# Mutating a minibinder against a Brevundimonas head-tail joining protein

The target is a head-tail joining protein from Brevundimonas.

Target sequence: MAGLSERRARILASVYRTFGEAATWTPIAGGSAVPATVRRVVGEAVLNWGESEAVVPTLTLRVRVSEVASPSEGDLVTFGADLIRLIAEPRLEPLGLEWLCEAKASAT

Starting minibinder: SSEDNAALEAYVRKLHSQYKKNPGDPEVKKEFTKVLDKFFKYNIDILMSLMDLLDELEEEEEQ

Predicted complex (target, then binder):
């Protein structure tokens, strides 16, 4: 039977097949833009202002390490006409298989 | 338990159906990501079964 690492890779392949979107990843440091399959995951952050709570939308881009080895804050990710820019240094999920990239819509 | 697994499968079928009706639905993507993250580290056999189900549902849609 397939090992744990191989099974995890197959799970992610299915996830990206179903929920991933074709994108072009352009490093801020330069170099050629590369194609990648990227998941756009909208979330929420809770902010506390005095006695009130505020819920603000967040956007996380998820991409497999095998597709983008070294993403960086400031990288541009293009989904057709949608330009999305990384606004923080990417974090590696605990098993090291996906990058978690906080991002926002960009004009440029 | 087998009841818990059946409920989880029903939830994933529901999420898949919602996604087919509205591809790109951010709520479906968020809820599915919660399921994935919950089981990915410790309960991979459950996820393998759910991914097999998703793959079967995708194949049935193509026919």
């Amino acid at each position: 039977m397939a090992g744990l690492s191989e099974r995890r890779a197959r799970i992610l392949a299915s996830v990206y097949r179903t929920f991933g979107e074709a994108a072009t990843w352009t490093p801020i440091a330069g170099g050629s833009a590369v194609p990648a399959t990227v998941r756009r995951v909208v979330g929420e952050a809770v902010l506390n202002w005095g006695e009130s709570e505020a819920v603000v939308p967040t956007l996380t881009l998820r991409v497999r390490v095998s597709e983008v080895a070294s993403p960086s804050e400031g990288d541009l990710v293009t989904f057709g006409a949608d330009l999305i820019r990384l606004i923080a240094e990417p974090r590696l999920e605990p098993l090291g298989l996906e990058w978690l990239c906080e991002a926002k819509a960009s004009a440029t | 338990s087998s009841e818990d697994n059946a409920a989880l499968e029903a939830y994933v079928r529901k999420l898949h159906s919602q996604y087919k009706k509205n591809p790109g639905d951010p709520e479906v993507k968020k809820e599915f990501t919660k399921v994935l993250d919950k089981f990915f580290k410790y309960n991979i056999d459950i996820l393998m079964s759910l991914m097999d189900l998703l793959d079967e549902l995708e194949e049935e849609e193509e026919q």

All structures and outcomes described here are computed predictions, and none has been tested at the bench.

## Helix 2 and the target's Phe19

The first mutant, F32L, is predicted to bind far worse than the starting design, our initial reference. Phe32, on the binder's second helix, packs against the target's Val15 and Phe19. Leucine keeps the position hydrophobic, but the model can no longer place the binder with confidence, so there are no new contacts to inspect. Hydrophobicity alone is apparently not enough here.

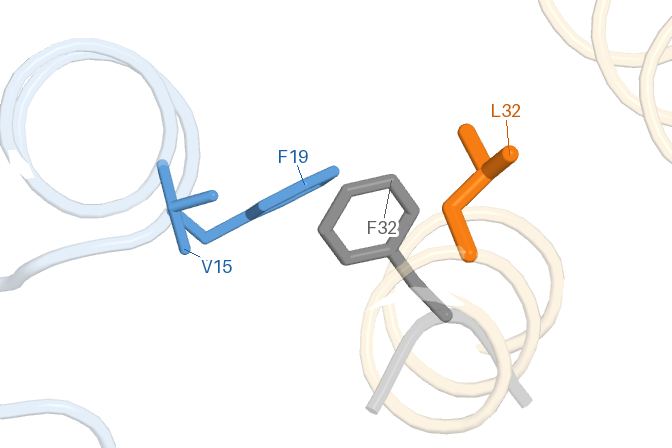
F32L beside the target's Val15 and Phe19, with the old side chain in gray, the new one in orange and target residues in blue. In every panel, a dashed line is a polar contact in that particular model; the text follows the consensus of the predictions, so the two can differ.

V28I, one turn earlier on the same helix, is expected to reduce affinity. The binder's Val28 only grazes the target's Phe19. Isoleucine adds a single carbon, yet yields no reliable docked structure. There may be little room to spare, though the contacts do not establish that.

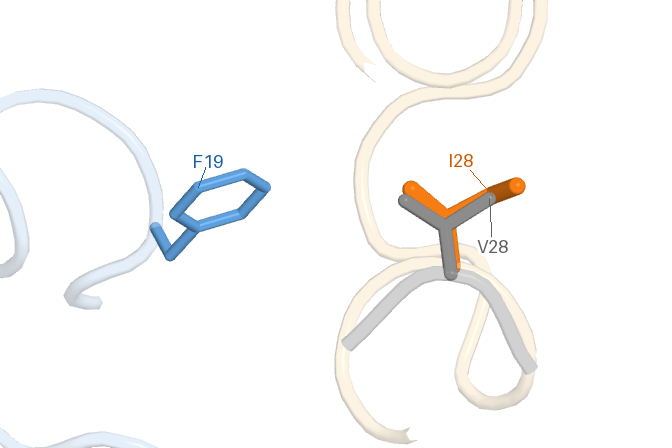
The V28I mutation near the target's Phe19.

Back at position 32, F32V is predicted to bind better. Valine keeps the contact with the target's Phe19 and gives up Val15. Helix 3 of the binder picks up packing, with Met51 on Val15, Leu54 on Phe19 and Glu58 on Thr18, while the binder's Leu36 loses its packing on Val15 and its Lys29 loses a hydrogen bond to the target's Arg40 backbone. Since leucine is also smaller than phenylalanine, I suspect it is valine's particularly short, branched shape that lets helix 3 settle in. F32V becomes the reference.

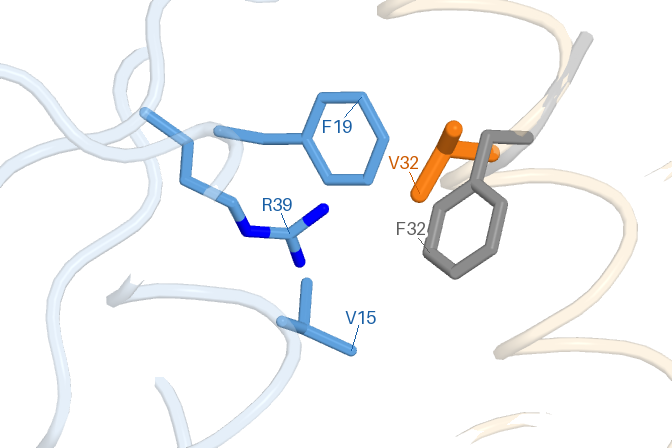
F32V with the target's Val15, Phe19 and Arg39.

## Along the target's helix

With D55E, the model has the binder less likely to bind. Asp55, on helix 3, forms a hydrogen bond to the target's Ser14 and a salt bridge to Arg17. Glutamate keeps only the salt bridge. The binder's Lys41 gains a contact with the target's Leu95, but Met51 slips off Val15, and Leu54 off Thr18 and Phe19. The shorter acid seems to serve both polar partners while holding the helix close.

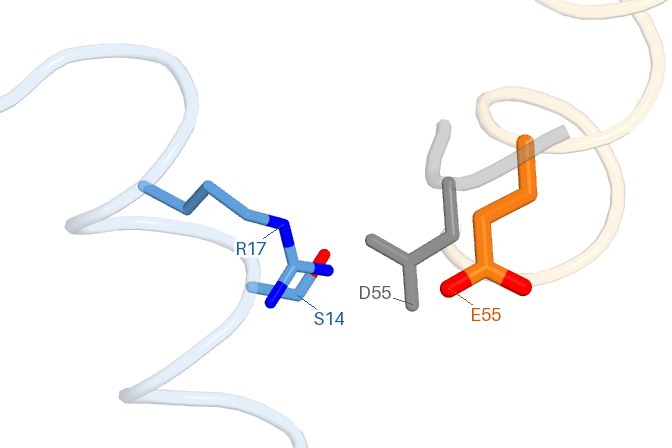
D55E alongside the target's Ser14 and Arg17.

L36F brings a large predicted loss. In the reference, Leu36 on helix 2 just brushes the target's Ile11, Leu12, Val15, Arg39 and Glu98. Phenylalanine packs properly against the hydrophobic members of that group, which sounds attractive. But the binder loses the hydrogen bonds from Thr33 to Arg39 and from the Phe40 backbone to Arg8, along with Leu54's packing on Phe19. The ring probably acts as a wedge, improving its own contacts at its neighbors' expense.

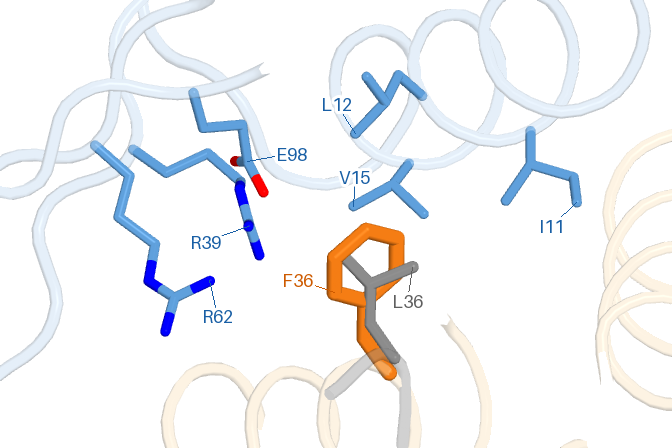
L36F among the target's Ile11, Leu12, Val15, Arg39, Arg62 and Glu98.

The M48A mutant is predicted to bind more weakly. Met48 reaches from helix 3 to lie against the target's Arg7 and Ile11, and a flexible, nonpolar chain suits both the isoleucine and the aliphatic stem of the arginine. Alanine makes no lasting contact, presumably for lack of reach. Farther along the helix, the binder's Glu58 also comes away from the target's Thr18.

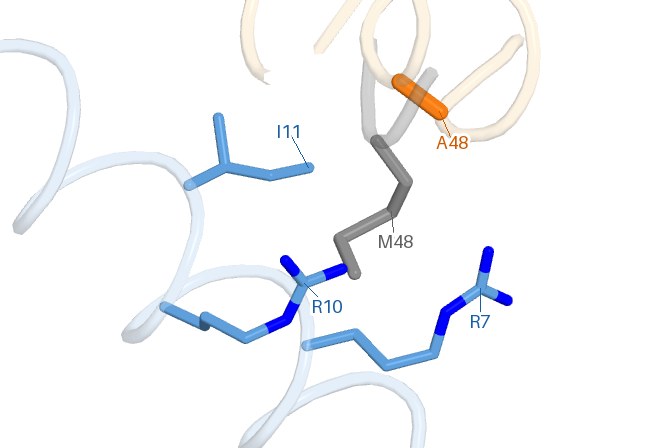
M48A facing the target's Arg7, Arg10 and Ile11.

## Around the target's Arg7, Arg8 and Ile11

D45E is expected to reduce affinity sharply. Asp45, early in helix 3, makes a salt bridge with the target's Arg7, and glutamate makes it too. The differences lie elsewhere: the binder's Leu36 regains Val15, but its Phe40 backbone loses the hydrogen bond to Arg8 and its Leu54 leaves Thr18. My reading is that pairing with Arg7 through a longer side chain nudges the binder out of position.

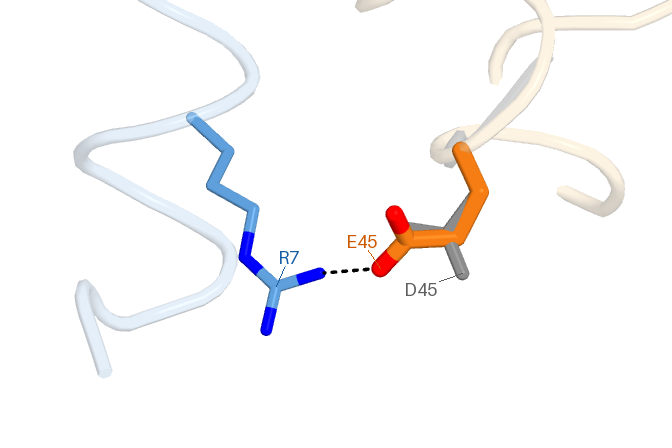
D45E opposite the target's Arg7.

K41D, in the loop between helices 2 and 3, is predicted to bind worse. Lys41 hydrogen-bonds to the target's Arg8 through its backbone. Aspartate replaces this with a salt bridge to Arg8 and packs on Leu95, and the binder's Lys29 recovers its bond to the Arg40 backbone. However, the neighboring Phe40 also loses its backbone bond to Arg8. The new charge pair seems a poor trade for the main-chain grip on that arginine.

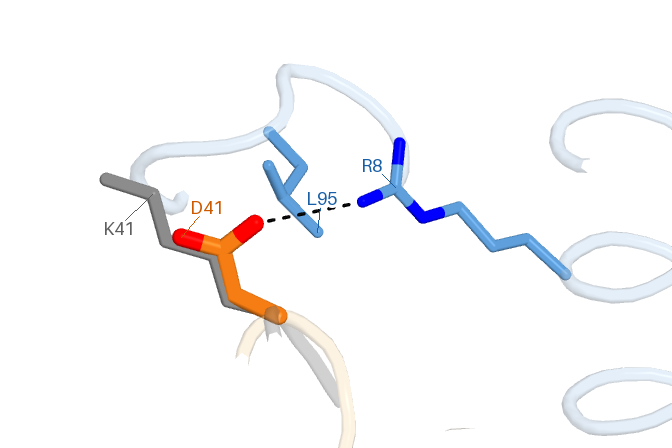
K41D with the target's Arg8 and Leu95.

The L47K mutant is much less likely to bind, by the model. Leu47, on helix 3, packs against the target's Ile11, and with lysine there no convincing complex emerges. A charged group is costly to bury against a hydrocarbon side chain, and the target's nearby arginines offer it no help, which is a plausible explanation.

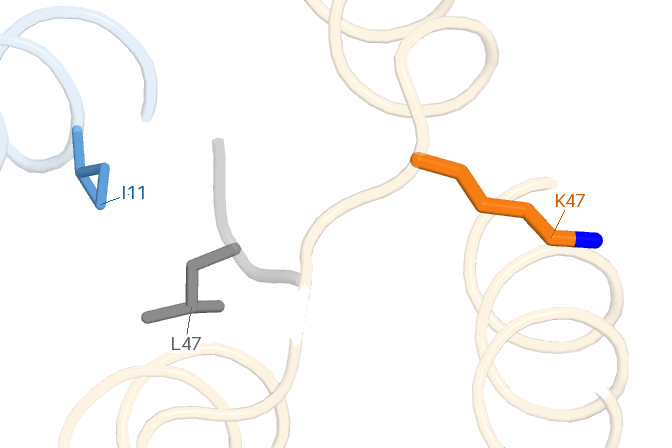
The L47K mutant overlaid on the reference pose, near the target's Ile11.

One turn on, M51R gives a predicted loss. Met51 covers the target's Ile11, Ser14 and Val15. Arginine still lies on Ile11 and Ser14, and it packs on Arg10 and hydrogen-bonds to its backbone, but it abandons Val15. Although the binder's Leu36 now reaches that valine, a nonpolar side chain appears to suit this patch better than a charged one.

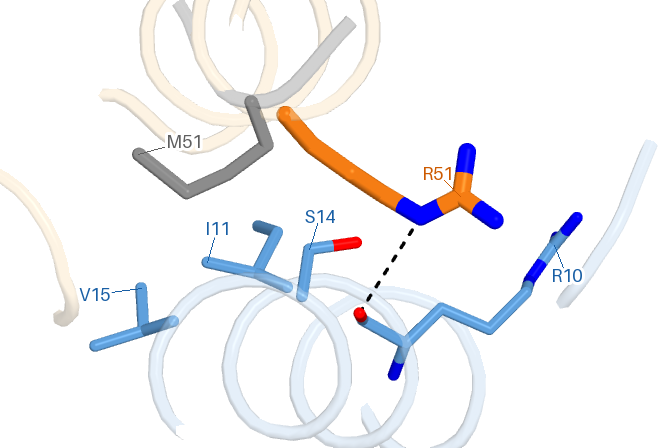
M51R against the target's Arg10, Ile11, Ser14 and Val15.

## Helices 1 and 2 of the binder

H16F is predicted to bind far more weakly. His16, on the binder's first helix, has no persistent contact with the target, yet the phenylalanine mutant cannot be docked with any certainty. The interface contacts do not explain this.

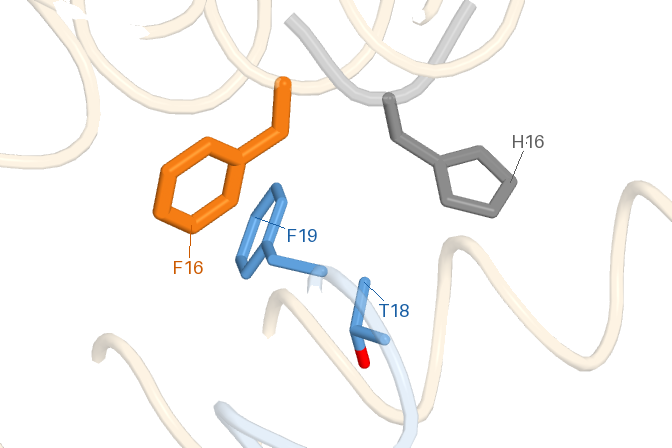
H16F near the target's Thr18 and Phe19.

For T33Y, the predicted loss is large. Thr33, on helix 2, faces the target's strands, where it hydrogen-bonds to Arg39 and packs on Arg62. With tyrosine, the model finds no dependable binding mode. Tyrosine has a hydroxyl too, but carries it at the far end of a ring that is probably too bulky for this spot.

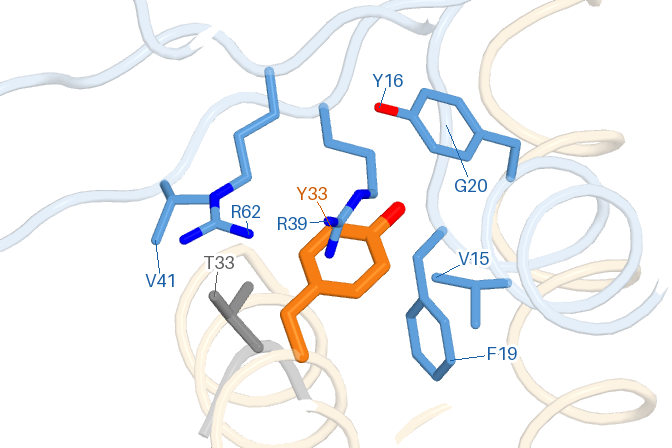
The T33Y mutant overlaid on the reference pose, with the target's Val15, Tyr16, Phe19, Gly20, Arg39, Val41 and Arg62.

H16Q is also much less likely to bind, by the model. Glutamine is polar, like histidine, yet the binder's placement again becomes uncertain. With both an aromatic and a polar replacement faring badly, His16 may matter to the binder's own structure, but that is a guess, with no target contact to support it.

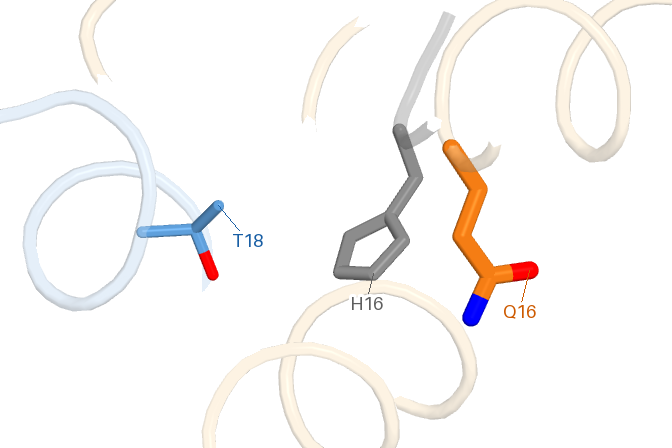
The H16Q mutant overlaid on the reference pose, near the target's Thr18.

F40M is expected to enhance affinity greatly. Phe40, at the end of helix 2, sits among the target's Arg8, Ile11, Leu12, Leu95 and Leu97. Methionine gives up Leu97 but keeps the rest, including the backbone hydrogen bond to Arg8. Meanwhile the binder's Leu36 regains Val15, Lys41 packs on Leu95, and Lys29 restores its bond to the Arg40 backbone. A slim, flexible side chain probably fits this pocket more easily than a rigid ring, letting helix 2 seat better. The reference now carries both F32V and F40M.

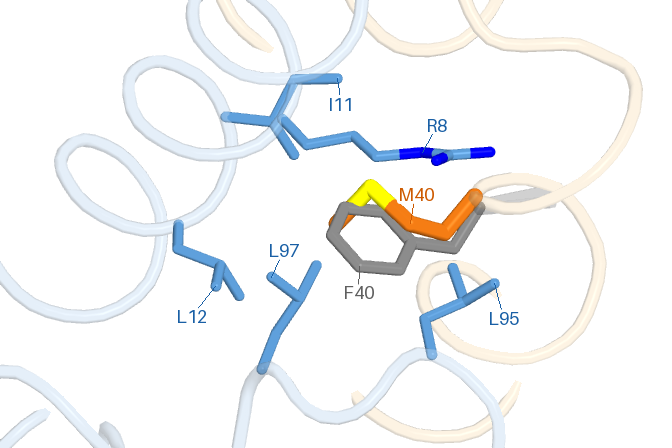
F40M amid the target's Arg8, Ile11, Leu12, Leu95 and Leu97.

## Facing the target's arginines

Against this reference, M51E is predicted to bind worse. Glutamate leaves Met51's patch on the target's Ile11, Ser14 and Val15 to form salt bridges with Arg7 and Arg10. The contacts rearrange widely: the binder's Tyr19, Leu47 and Leu50 gain packing on Thr18, Leu4 and Ile11, respectively, while Val28 loses Phe19, Met40 loses Leu95, and Lys41 loses its backbone bond to Arg8. Either charge at position 51 is thus drawn toward Arg10 and away from Val15, suggesting that methionine's value lies in covering the nonpolar surface.

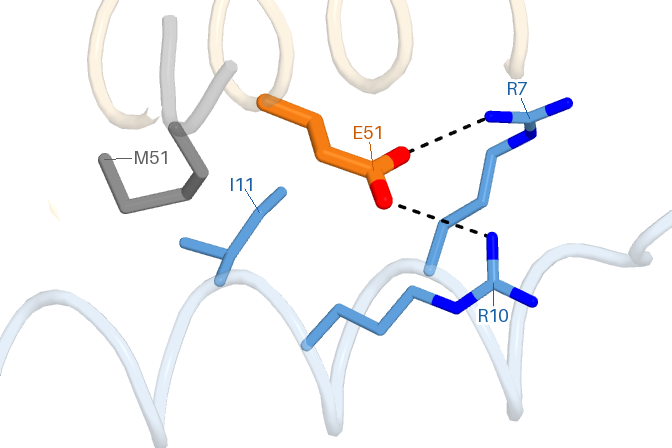
M51E with the target's Arg7, Arg10 and Ile11, the reference binder being overlaid on the mutant's pose.

The T33M mutant is predicted to bind much more weakly. Methionine has no hydroxyl to reproduce Thr33's hydrogen bond to the target's Arg39, and the model cannot settle on a complex. Flexibility does not help here. Taken with tyrosine, this points to a need for a small side chain with a polar group close to the backbone.

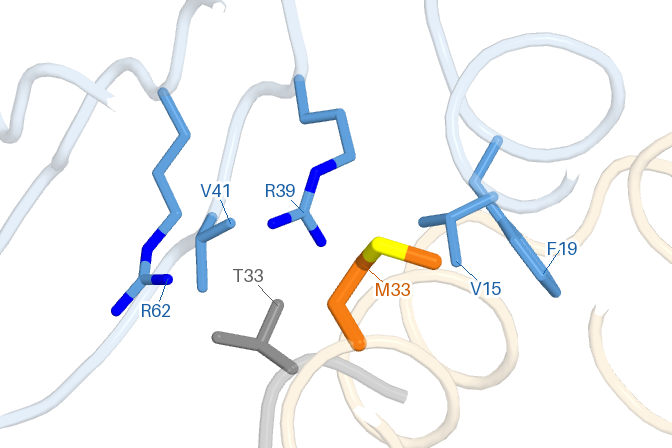
The T33M mutant overlaid on the reference pose, with the target's Val15, Phe19, Arg39, Val41 and Arg62.

K41E produces a steep predicted loss. In the current reference, Lys41 packs on the target's Leu95 as well as bonding to Arg8 through its backbone. Glutamate does neither and rests on Pro94, without even the salt bridge that aspartate made. Both acids disrupt the main-chain bonding to Arg8, so that arginine's positive charge seems a poor reason to put an acid in this loop.

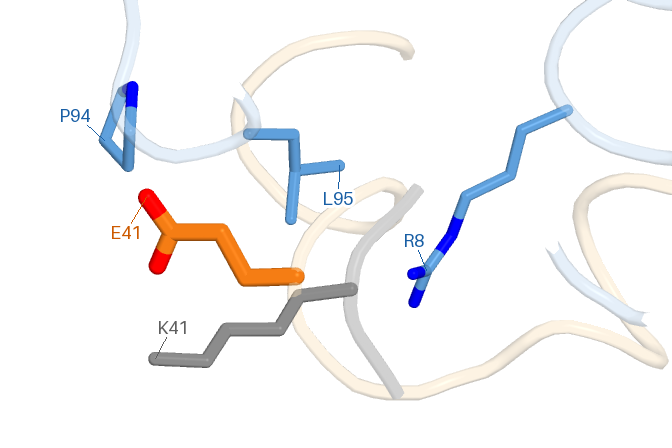
K41E with the target's Arg8, Pro94 and Leu95.

D45Q is expected to reduce affinity substantially. The neutral amide loses Asp45's salt bridge to the target's Arg7 and finds no stable partner. The binder's Lys29 loses its bond to the Arg40 backbone and its Leu36 leaves Leu12, and easing an unfavorable approach between its Asp37 and the target's Glu98 does not compensate. Together with D45E, this suggests that the position needs aspartate's short reach, and probably its charge too.

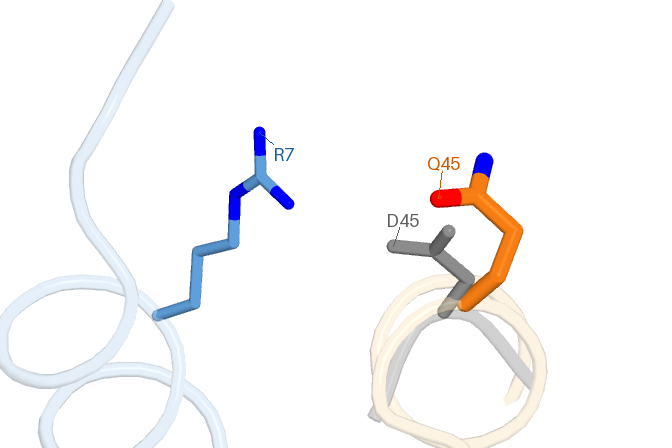
D45Q opposite the target's Arg7.

## What the target wants from a binder

The best design of the run carries F32V and F40M. It is predicted to bind far better than the starting design, and its interface is modelled with confidence.

Final minibinder: SSEDNAALEAYVRKLHSQYKKNPGDPEVKKEVTKVLDKFMKYNIDILMSLMDLLDELEEEEEQ

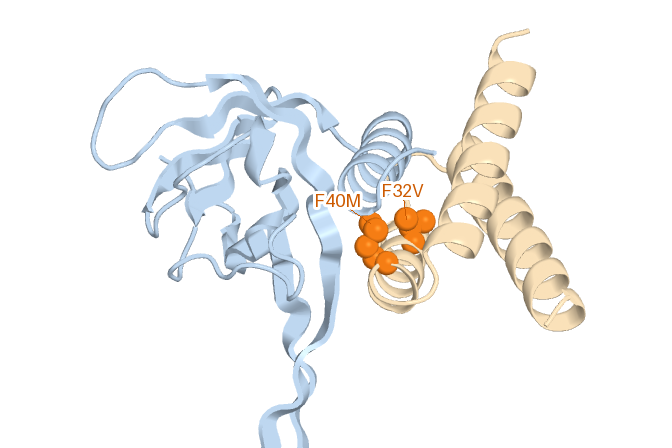
The final complex, with the target in pale blue, the binder in pale orange and the side chains that differ from the start as orange spheres.

The predictions favor nonpolar side chains of moderate size along the target's helical stripe of Ile11, Leu12, Val15 and Phe19. On the binder's helix 2, that means valines at 28 and 32 against Phe19, leucine at 36 against Leu12 and Val15, and methionine at 40 in the pocket beside Leu95. On helix 3, Leu47, Met48 and Met51 cover Ile11. The binder's Ile44 and Leu54 complete this surface, though neither is mutated here.

Around that core, the model prefers short polar side chains: binder Thr33 for the target's Arg39, Asp45 for Arg7, and Asp55 for Ser14 and Arg17. It also favors keeping the backbone hydrogen bonds from binder positions 40 and 41 to Arg8, with lysine at 41, and retaining His16 for reasons that remain unclear. Salt bridges from the binder's Lys29 to Glu21 and Asp37 to Arg62 are present in both the starting and final designs, but their worth is untested.

The predictions argue against extra bulk at binder positions 28, 33 and 36, leucine at 32, truncation at 48, charges at 47 or 51, acids at 41, and lengthening either aspartate at 45 or 55. The target is rich in arginine, yet the mutants that gain salt bridges to it are predicted to bind worse. A new contact appears worthwhile only if the surrounding packing and hydrogen bonds largely survive it.